# Designing an antibody against a PilZ domain protein

The target is a PilZ domain-containing protein from a Gammaproteobacteria bacterium.

Target sequence: MQMSATENSTQEMRGHSRVEVSEVIRVINRQTGMELGRLVNISDEGFMLLGSQPVSEDNILQLSLEFESGENNTSPIQIGVESLWCHSSNDQTQYWSGFYIIDISDEDLERVRHLTG

Starting antibody Fv, numbered sequentially along each chain: VH: EVQLVESGGDLVKPGGSLKLSCAASGFTFSSSEMSWVRQTPDKRLEWVATITSRGGSTYYPDTVKGRFTISRDNAKNTLYLQMSSLKSEDTAMYYCTRNEGEPFSPAYPFDYWGQGTSVTVSS VL: NIMMTQSPSSLAVSAGEKVTMNCKSSQSSGKNPLAYFFVAWYQQKPGQSPKLLIYWLDIRASGVPDRFTGSGSGTDFTLTISSVQTEDLAVYYCHQYFDDSRRTFGGGTKLEIK

Co-folded model of the target and the binder:
């Protein structure tokens, strides 16, 4: 199969970094102020969170990644996302959710890349 | 139906080499992370190697690092494990496994296992 | 590396009884407080390959009966079979699979049916 010149380097479909996120990072809906959950994993294309409420699939959301640990004055990372999937725990007290990042500033994208290592 | 069929297991002498193969079918092989897991005679399971979907990264425990090489040929839907400097403690049933799960998960379980191929390292 | 310790090493029960088996990791996830959710359980029936039973701590794999329940937090994890069936005779393995350097299995719990 032949790739075009503009697509000669292709990232792996599941080859995203498996870097453990070492900080507690809250994921907040910017429009409602509701916490969706806490960040589990992140790459420059998407991320996974764990929360206490279900997330509807195929929605466009405006989110904020907010740092809780005291590495001083870390401003939130602002992102637009599409929700992809949501799984509930067996007892329906916990919800795993995955998201594509579809809108992010160049500055915040670089911050995301720093988190993935 | 997902199928993983291992081959290449044999009796070899210590210090020898062996290459295992795993033929995959029933799923999009090039989109899946793959691993080798072995089961020693005492029935303990030990992860041996993992390779990302396009082969960009490989991972090994210290017990085999430098002696074993995982590789894949996505055009042939085949996973490989090249083993060298074999030791008696490498004697095991070697399973080919698929690591499959939701996009952007940081890790995936071994969601499908082949039937295994037997490797015996003995003088 | 993380060690996973399973207990008991074996047990025998009558069909219909509830079974609980335990798995303990040698350390909590360290850097990511949510990493302990990446625990799996595998079932290996006599003469067969292992089969994924539970992943993400408590989510059943496809086709797994609801009598199988995973749970836990921190370093302590549990597999429960609410009403054991004769076909549940197997060795059960826990596995923590977060981070590529931490893919270790417990030593297994052999379940026998009286």
């Amino acid at each position: 199969m032949q790739m075009s010149a503009t697509e000669n380097s292709t990232q792996e479909m599941r080859g995203h970094s498996r870097v453990e996120v070492s900080e507690v990072i809250r994921v907040i809906n910017r429009q409602t102020g509701m916490e969706l959950g806490r960040l589990v994993n992140i790459s420059d294309e998407g991320f996974m969170l764990l929360g206490s409420q279900p997330v509807s699939e195929d929605n466009i959301l405006q989110l904020s990644l907010e740092f809780e640990s005291g590495e001083n004055n870390t401003s939130p990372i602002q992102i637009g996302v599409e929700s992809l999937w949501c799984h509930s725990s067996n007892d329906q007290t916990q919800y795993w959710s995955g998201f594509y990042i579809i809108d992010i500033s160049d500055e915040d994208l670089e911050r995301v890349r720093h988190l993935t290592g | 139906e997902v199928q993983l069929v291992e081959s290449g297991g044999d009796l070899v002498k210590p210090g020898g080499s062996l290459k295992l193969s795993c033929a995959a079918s029933g799923f999009t092989f090039s989109s899946s992370e793959m691993s080798w897991v072995r089961q020693t005679p005492d029935k303990r399971l030990e992860w041996v190697a993992t390779i990302t979907s396009r082969g960009g990264s490989t991972y090994y425990p210290d017990t085999v690092k430098g002696r074993f090489t995982i590789s894949r040929d996505n055009a042939k839907n085949t996973l490989y494990l090249q083993m060298s400097s074999l030791k008696s403690e490498d004697t095991a049933m070697y399973y080919c496994t698929r690591n499959e799960g939701e996009p952007f998960s940081p890790a995936y379980p071994f969601d499908y296992w082949g039937q295994g191929t037997s490797v015996t390292v003995s003088s | 590396n993380i060690m996973m310790t399973q207990s008991p090493s074996s047990l025998a029960v009558s069909a219909g009884e509830k079974v609980t088996m335990n798995c303990k990791s040698s350390q909590s996830s360290g850097k990511n407080p949510l990493a302990y959710f990446f625990v799996a359980w595998y079932q290996q029936k006599p003469g067969q390959s292992p089969k994924l039973l539970i992943y993400w701590l408590d989510i059943r794999a496809s086709g797994v009966p609801d009598r199988f329940t995973g749970s836990g937090s921190g370093t302590d994890f549990t597999l429960t079979i609410s009403s054991v069936q004769t076909e549940d005779l197997a060795v059960y393995y826990c596995h923590q699979y977060f981070d590529d350097s931490r893919r270790t299995f417990g030593g297994g719990t052999k379940l026998e049916i009286k």

Every structure and binding effect here is computed rather than measured.

## Mutant 1

We change heavy-chain glutamate 33 to tryptophan and glycine 55 to arginine. Glu33 forms salt bridges with target Arg14 and Arg18; Gly55 grazes target Glu12. Is binding predicted to be more or less avid?

Far less avid, it seems. No reliable pose emerges, possibly because tryptophan cannot pair with those positive charges.

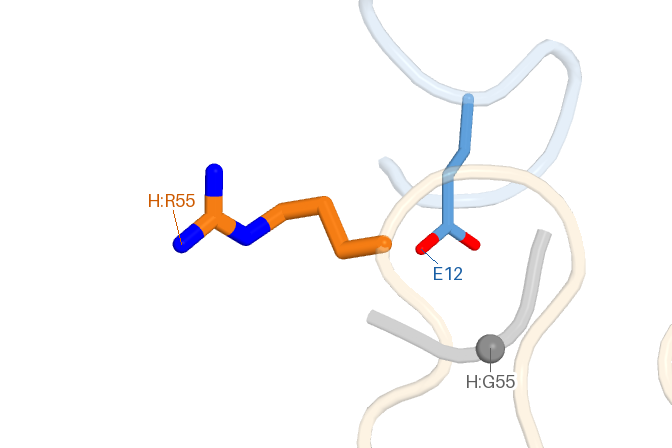
Heavy-chain glycine 55 to arginine near target Glu12, overlaid on the parent pose, with old side chains gray, new ones orange and target residues blue. Only one of the repeated predictions is pictured each time, with dashes for its possible hydrogen bonds; the text follows the consensus of the predictions, so the two can differ.

## Mutant 2

Take heavy-chain glutamate 102 to proline and phenylalanine 104 to glycine, plus light-chain serine 29 to histidine. Glu102 hydrogen-bonds to target His87, Phe104 nestles among target Phe47, Leu84, Phe99 and Tyr100, and Ser29 skims target Glu20. Does this impair predicted binding?

Yes, severely. The antibody cannot be placed confidently; glycine probably leaves that hydrophobic patch unfilled.

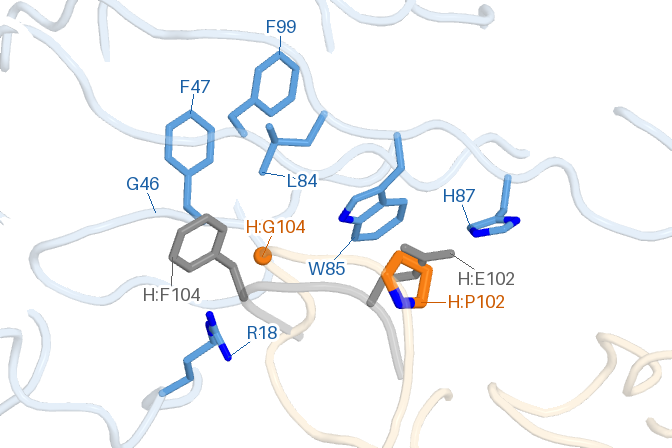
Heavy-chain phenylalanine 104 to glycine and glutamate 102 to proline, with target Phe47, Trp85, His87 and Phe99.

## Mutant 3

Now change light-chain tyrosine 36 to arginine and arginine 102 to aspartate. Neither original residue steadily touches the target. Is predicted binding stronger or weaker?

Stronger, so this becomes the parent sequence. The antibody shifts, but neither new residue makes a steady contact, leaving the gain unexplained.

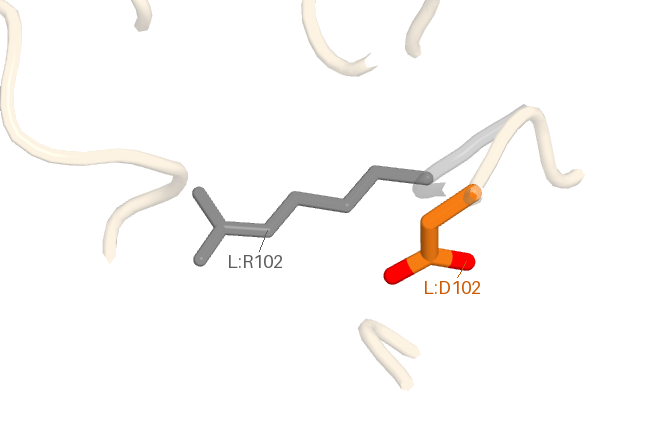
Light-chain arginine 102 to aspartate, with no target residue close enough to draw.

## Mutant 4

We change heavy-chain glutamate 102 to tyrosine, plus light-chain asparagine 32 to serine and phenylalanine 37 to leucine. Glu102 lies against target Trp85 and His87, Phe37 meets target Trp96, and Asn32 has no steady partner. Is this a tighter or looser predicted binder than the parent sequence?

Looser. The pose moves, yet Tyr102 and Leu37 keep the old partners and Ser32 reaches target Glu20. These contacts do not explain the decline.

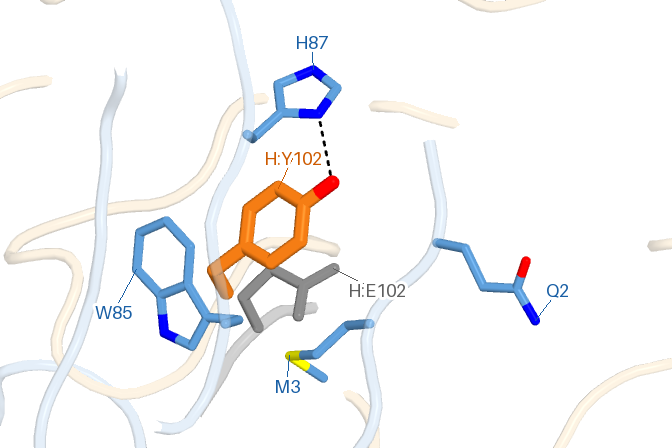
Heavy-chain glutamate 102 to tyrosine beside target Trp85 and His87.

## Mutant 5

Consider light-chain proline 33 to asparagine and isoleucine 59 to glycine. Pro33 brushes target Glu20, while Ile59 rests on target His87. Is this a predicted upgrade?

No, a downgrade. Neither new residue engages the target, and heavy-chain Glu102 also loses target His87. Stripping support from that histidine may be the cost.

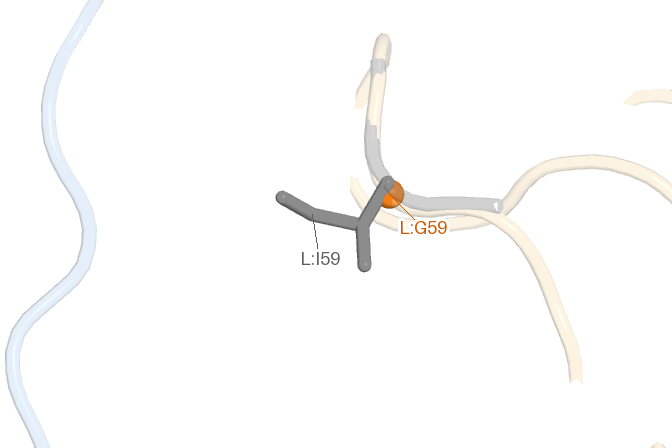
Light-chain isoleucine 59 to glycine, with no target residue within drawing range.

## Mutant 6

Next come light-chain serine 29 to leucine, lysine 31 to tyrosine and asparagine 32 to serine. Only Lys31 touches the target, lightly, at Glu20. Does the modelled antibody bind more or less avidly?

More avidly, it seems, and we have a new parent sequence. Tyr31 leans on target Glu20 and hydrogen-bonds to the target's Val40 backbone, while light-chain Pro33 and Leu34 gain contacts. A ring with a polar tip plausibly steadies this loop, though the three replacements share the credit.

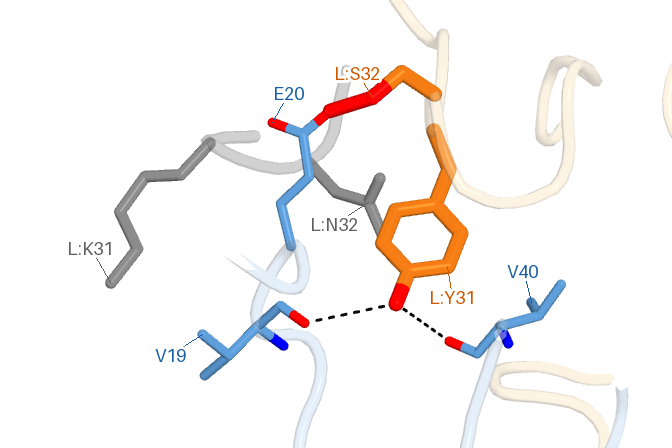
Light-chain lysine 31 to tyrosine and asparagine 32 to serine, near target Val19, Glu20 and Val40.

## Mutant 7

We change heavy-chain glutamate 33 to proline, plus light-chain phenylalanine 38 to tyrosine and aspartate 100 to serine. Both acids form salt bridges with target Arg14; Phe38 contacts target Arg18. Is predicted binding impaired?

Yes, greatly. The pose shifts and all three positions disengage. Leaving target Arg14 without these countercharges is a likely cause.

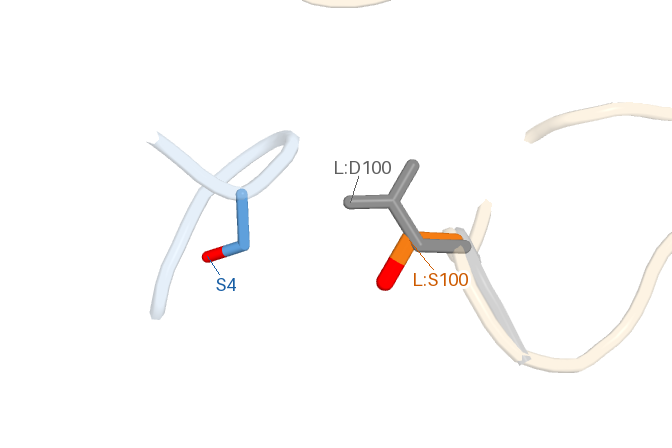
Light-chain aspartate 100 to serine, with target Ser4.

## Mutant 8

Take heavy-chain threonine 52 to asparagine, plus light-chain leucine 34 to valine and phenylalanine 38 to tyrosine. Thr52 hydrogen-bonds to target Glu12, Leu34 touches target Val40, Met48 and Trp96, and Phe38 meets target Arg18. Which word fits the predicted binding, stronger or weaker?

Weaker. In a shifted pose, Asn52 loses the hydrogen bond, Tyr38 touches nothing steadily, and Val34 keeps only target Val40. Valine may be too short to span this hydrophobic surface.

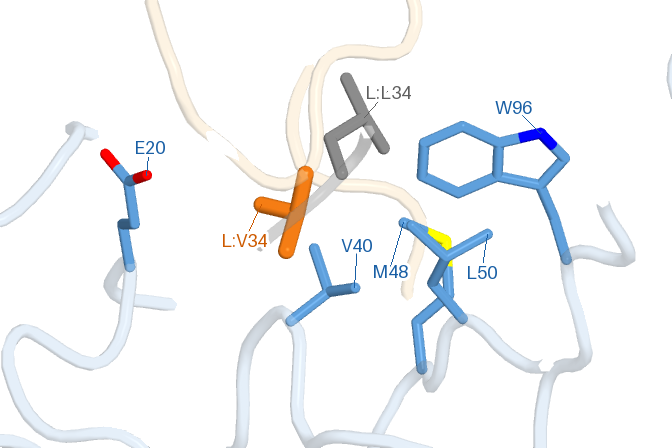
Light-chain leucine 34 to valine near target Val40, Met48 and Trp96.

## Mutant 9

Now try heavy-chain glycine 56 to histidine and proline 103 to tryptophan, with light-chain arginine 36 to threonine. Gly56 grazes target Glu12, and Pro103's backbone hydrogen-bonds to target Trp85. Arg36 by now hydrogen-bonds to target Gln94 and lies against target Trp96. Should we expect tighter or looser binding?

Much looser. No dependable pose appears. Losing proline's rigidity or arginine's reach could be responsible.

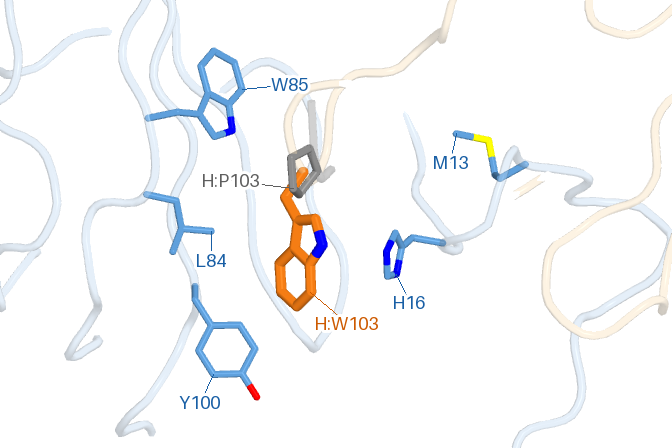
Heavy-chain proline 103 to tryptophan, with target Met13, Leu84 and Trp85.

## Mutant 10

We change heavy-chain serine 57 to glycine and tyrosine 108 to tryptophan, plus light-chain leucine 57 to alanine. The serine skims target His16, the tyrosine skims target Arg14, and the leucine has no steady partner. Is this a predicted upgrade?

Yes, an upgrade, and it becomes the parent sequence. None of the new residues holds a steady contact, so the interface offers no clear explanation.

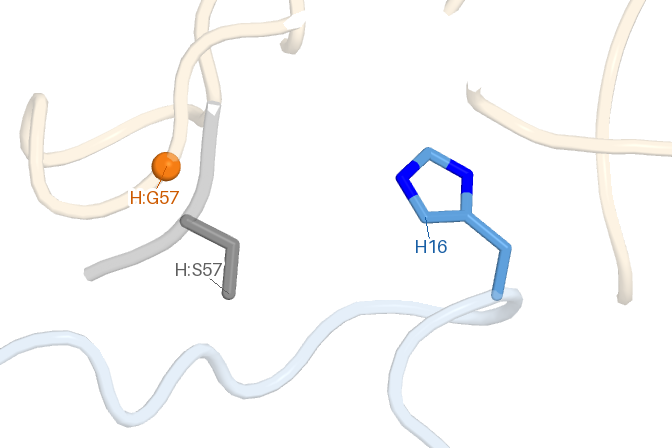
Heavy-chain serine 57 to glycine near target His16.

## Mutant 11

Consider heavy-chain arginine 54 to glutamate and proline 103 to threonine, with light-chain leucine 34 to phenylalanine. Arg54's backbone hydrogen-bonds to target Glu12, Pro103 meets target Leu84 and Trp85, and Leu34 touches target Val40 and Trp96. Is modelled binding more or less avid?

Less avid, apparently. The pose moves, though Thr103 and Phe34 retain the old partners, with Phe34 adding target Met48. Glu54 loses target Glu12, perhaps through like-charge repulsion.

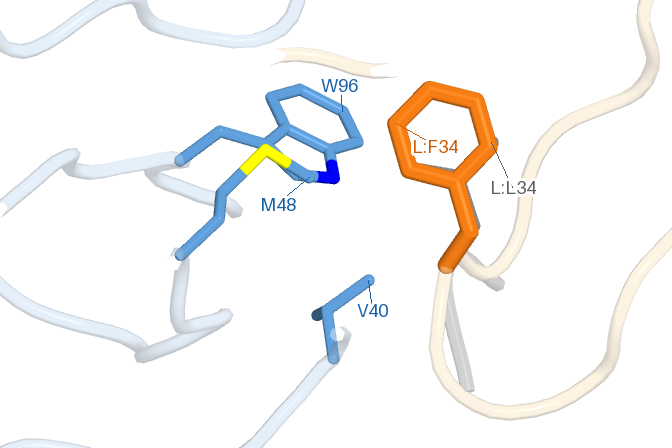
Light-chain leucine 34 to phenylalanine beside target Val40, Met48 and Trp96.

## Mutant 12

Next are heavy-chain serine 53 to threonine, glycine 57 to arginine and phenylalanine 104 to serine. Ser53 brushes target Glu12, Gly57 has no steady partner, and Phe104 covers the hydrophobic patch around target Phe99. Does this impair predicted binding?

Yes, sharply. The antibody shifts, and neither Thr53 nor Arg57 engages. Ser104 hydrogen-bonds to the target's Gly46 and Phe47 backbone but loses target Leu84, Phe99 and Tyr100. Polar bonds seem a poor substitute for a buried ring.

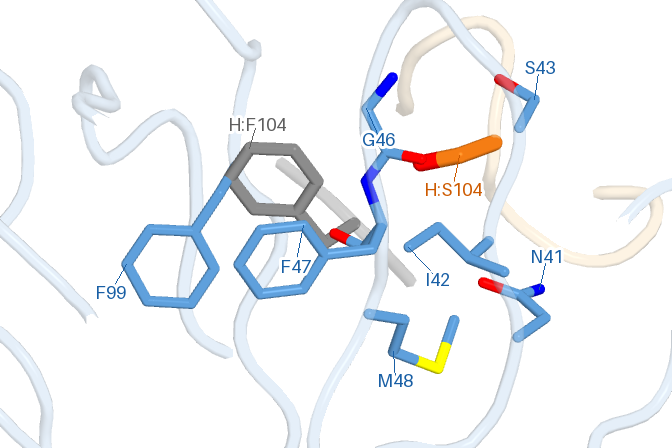
Heavy-chain phenylalanine 104 to serine, with target Asn41, Gly46, Phe47 and Phe99.

## Mutant 13

We change heavy-chain glutamate 102 to arginine and light-chain tyrosine 31 to glycine. Glu102 hydrogen-bonds to target His87, and Tyr31 spans target Glu20 and Val40. Is predicted binding stronger or weaker?

Far weaker. Arg102 bonds to the target's Leu84 backbone but abandons target His87, and Gly31 loses both partners. Giving up two anchors probably outweighs the new bonds.

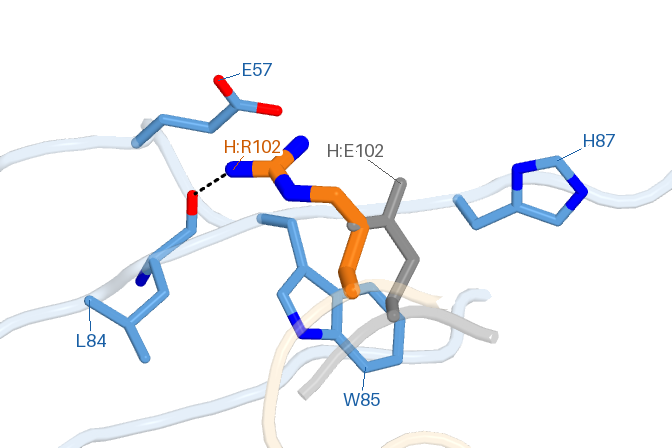
Heavy-chain glutamate 102 to arginine near target Leu84, Trp85 and His87.

## Mutant 14

Take heavy-chain glutamate 100 to glycine and phenylalanine 104 to methionine, plus light-chain arginine 36 to methionine. Glu100 grazes target Arg14, Phe104 fills its hydrophobic patch, and Arg36 contacts target Gln94 and Trp96. Is the predicted binder tighter or looser than the parent sequence?

Far looser, with no trustworthy pose. Methionine is hydrophobic but offers neither a flat ring nor arginine's hydrogen bonding, and either loss may matter.

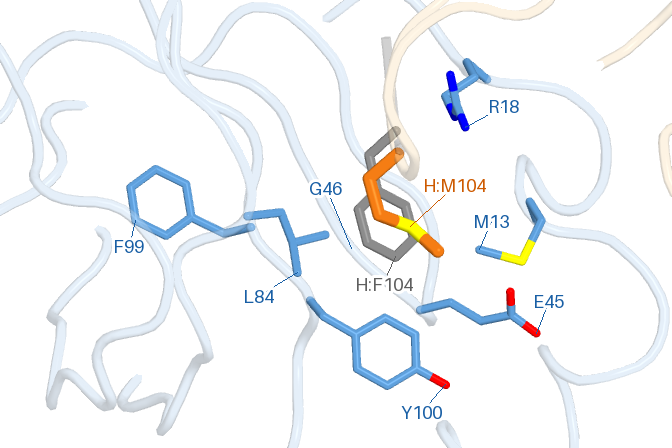
Heavy-chain phenylalanine 104 to methionine, with target Leu84, Phe99 and Tyr100.

## What this target wants

Mutant 10, which also carries the replacements from mutants 3 and 6, is the best design. Its predicted binding is far better than the starting antibody's, with moderate confidence in the modelled interface.

Final sequence: VH: EVQLVESGGDLVKPGGSLKLSCAASGFTFSSSEMSWVRQTPDKRLEWVATITSRGGGTYYPDTVKGRFTISRDNAKNTLYLQMSSLKSEDTAMYYCTRNEGEPFSPAWPFDYWGQGTSVTVSS VL: NIMMTQSPSSLAVSAGEKVTMNCKSSQSLGYSPLARFFVAWYQQKPGQSPKLLIYWADIRASGVPDRFTGSGSGTDFTLTISSVQTEDLAVYYCHQYFDDSDRTFGGGTKLEIK

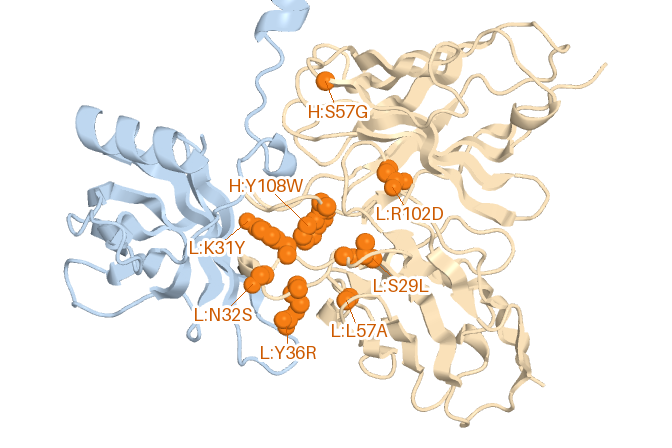
The final complex, with the target pale blue, the antibody pale orange and side chains that differ from the start as orange spheres.

Because replacements always come in groups, each residue's role is an inference. On the heavy chain, the predictions favor aromatic Phe104 against target Phe47, Leu84, Phe99 and Tyr100, with rigid Pro103 beside it. They also favor acidic Glu33 facing target Arg14, Glu102 bonding to target His87, and Thr52's hydroxyl at target Glu12.

On the light chain, they favor Tyr31 reaching the target's Val40 backbone, medium-sized hydrophobic Leu34 against target Val40 and Trp96, and long, polar Arg36 at target Gln94.

They disfavor removing the ring at heavy-chain 104, neutralizing the acids near target Arg14, or placing an acid beside target Glu12. Positions with little contact still deserve exploring, since two of the predicted gains come from there.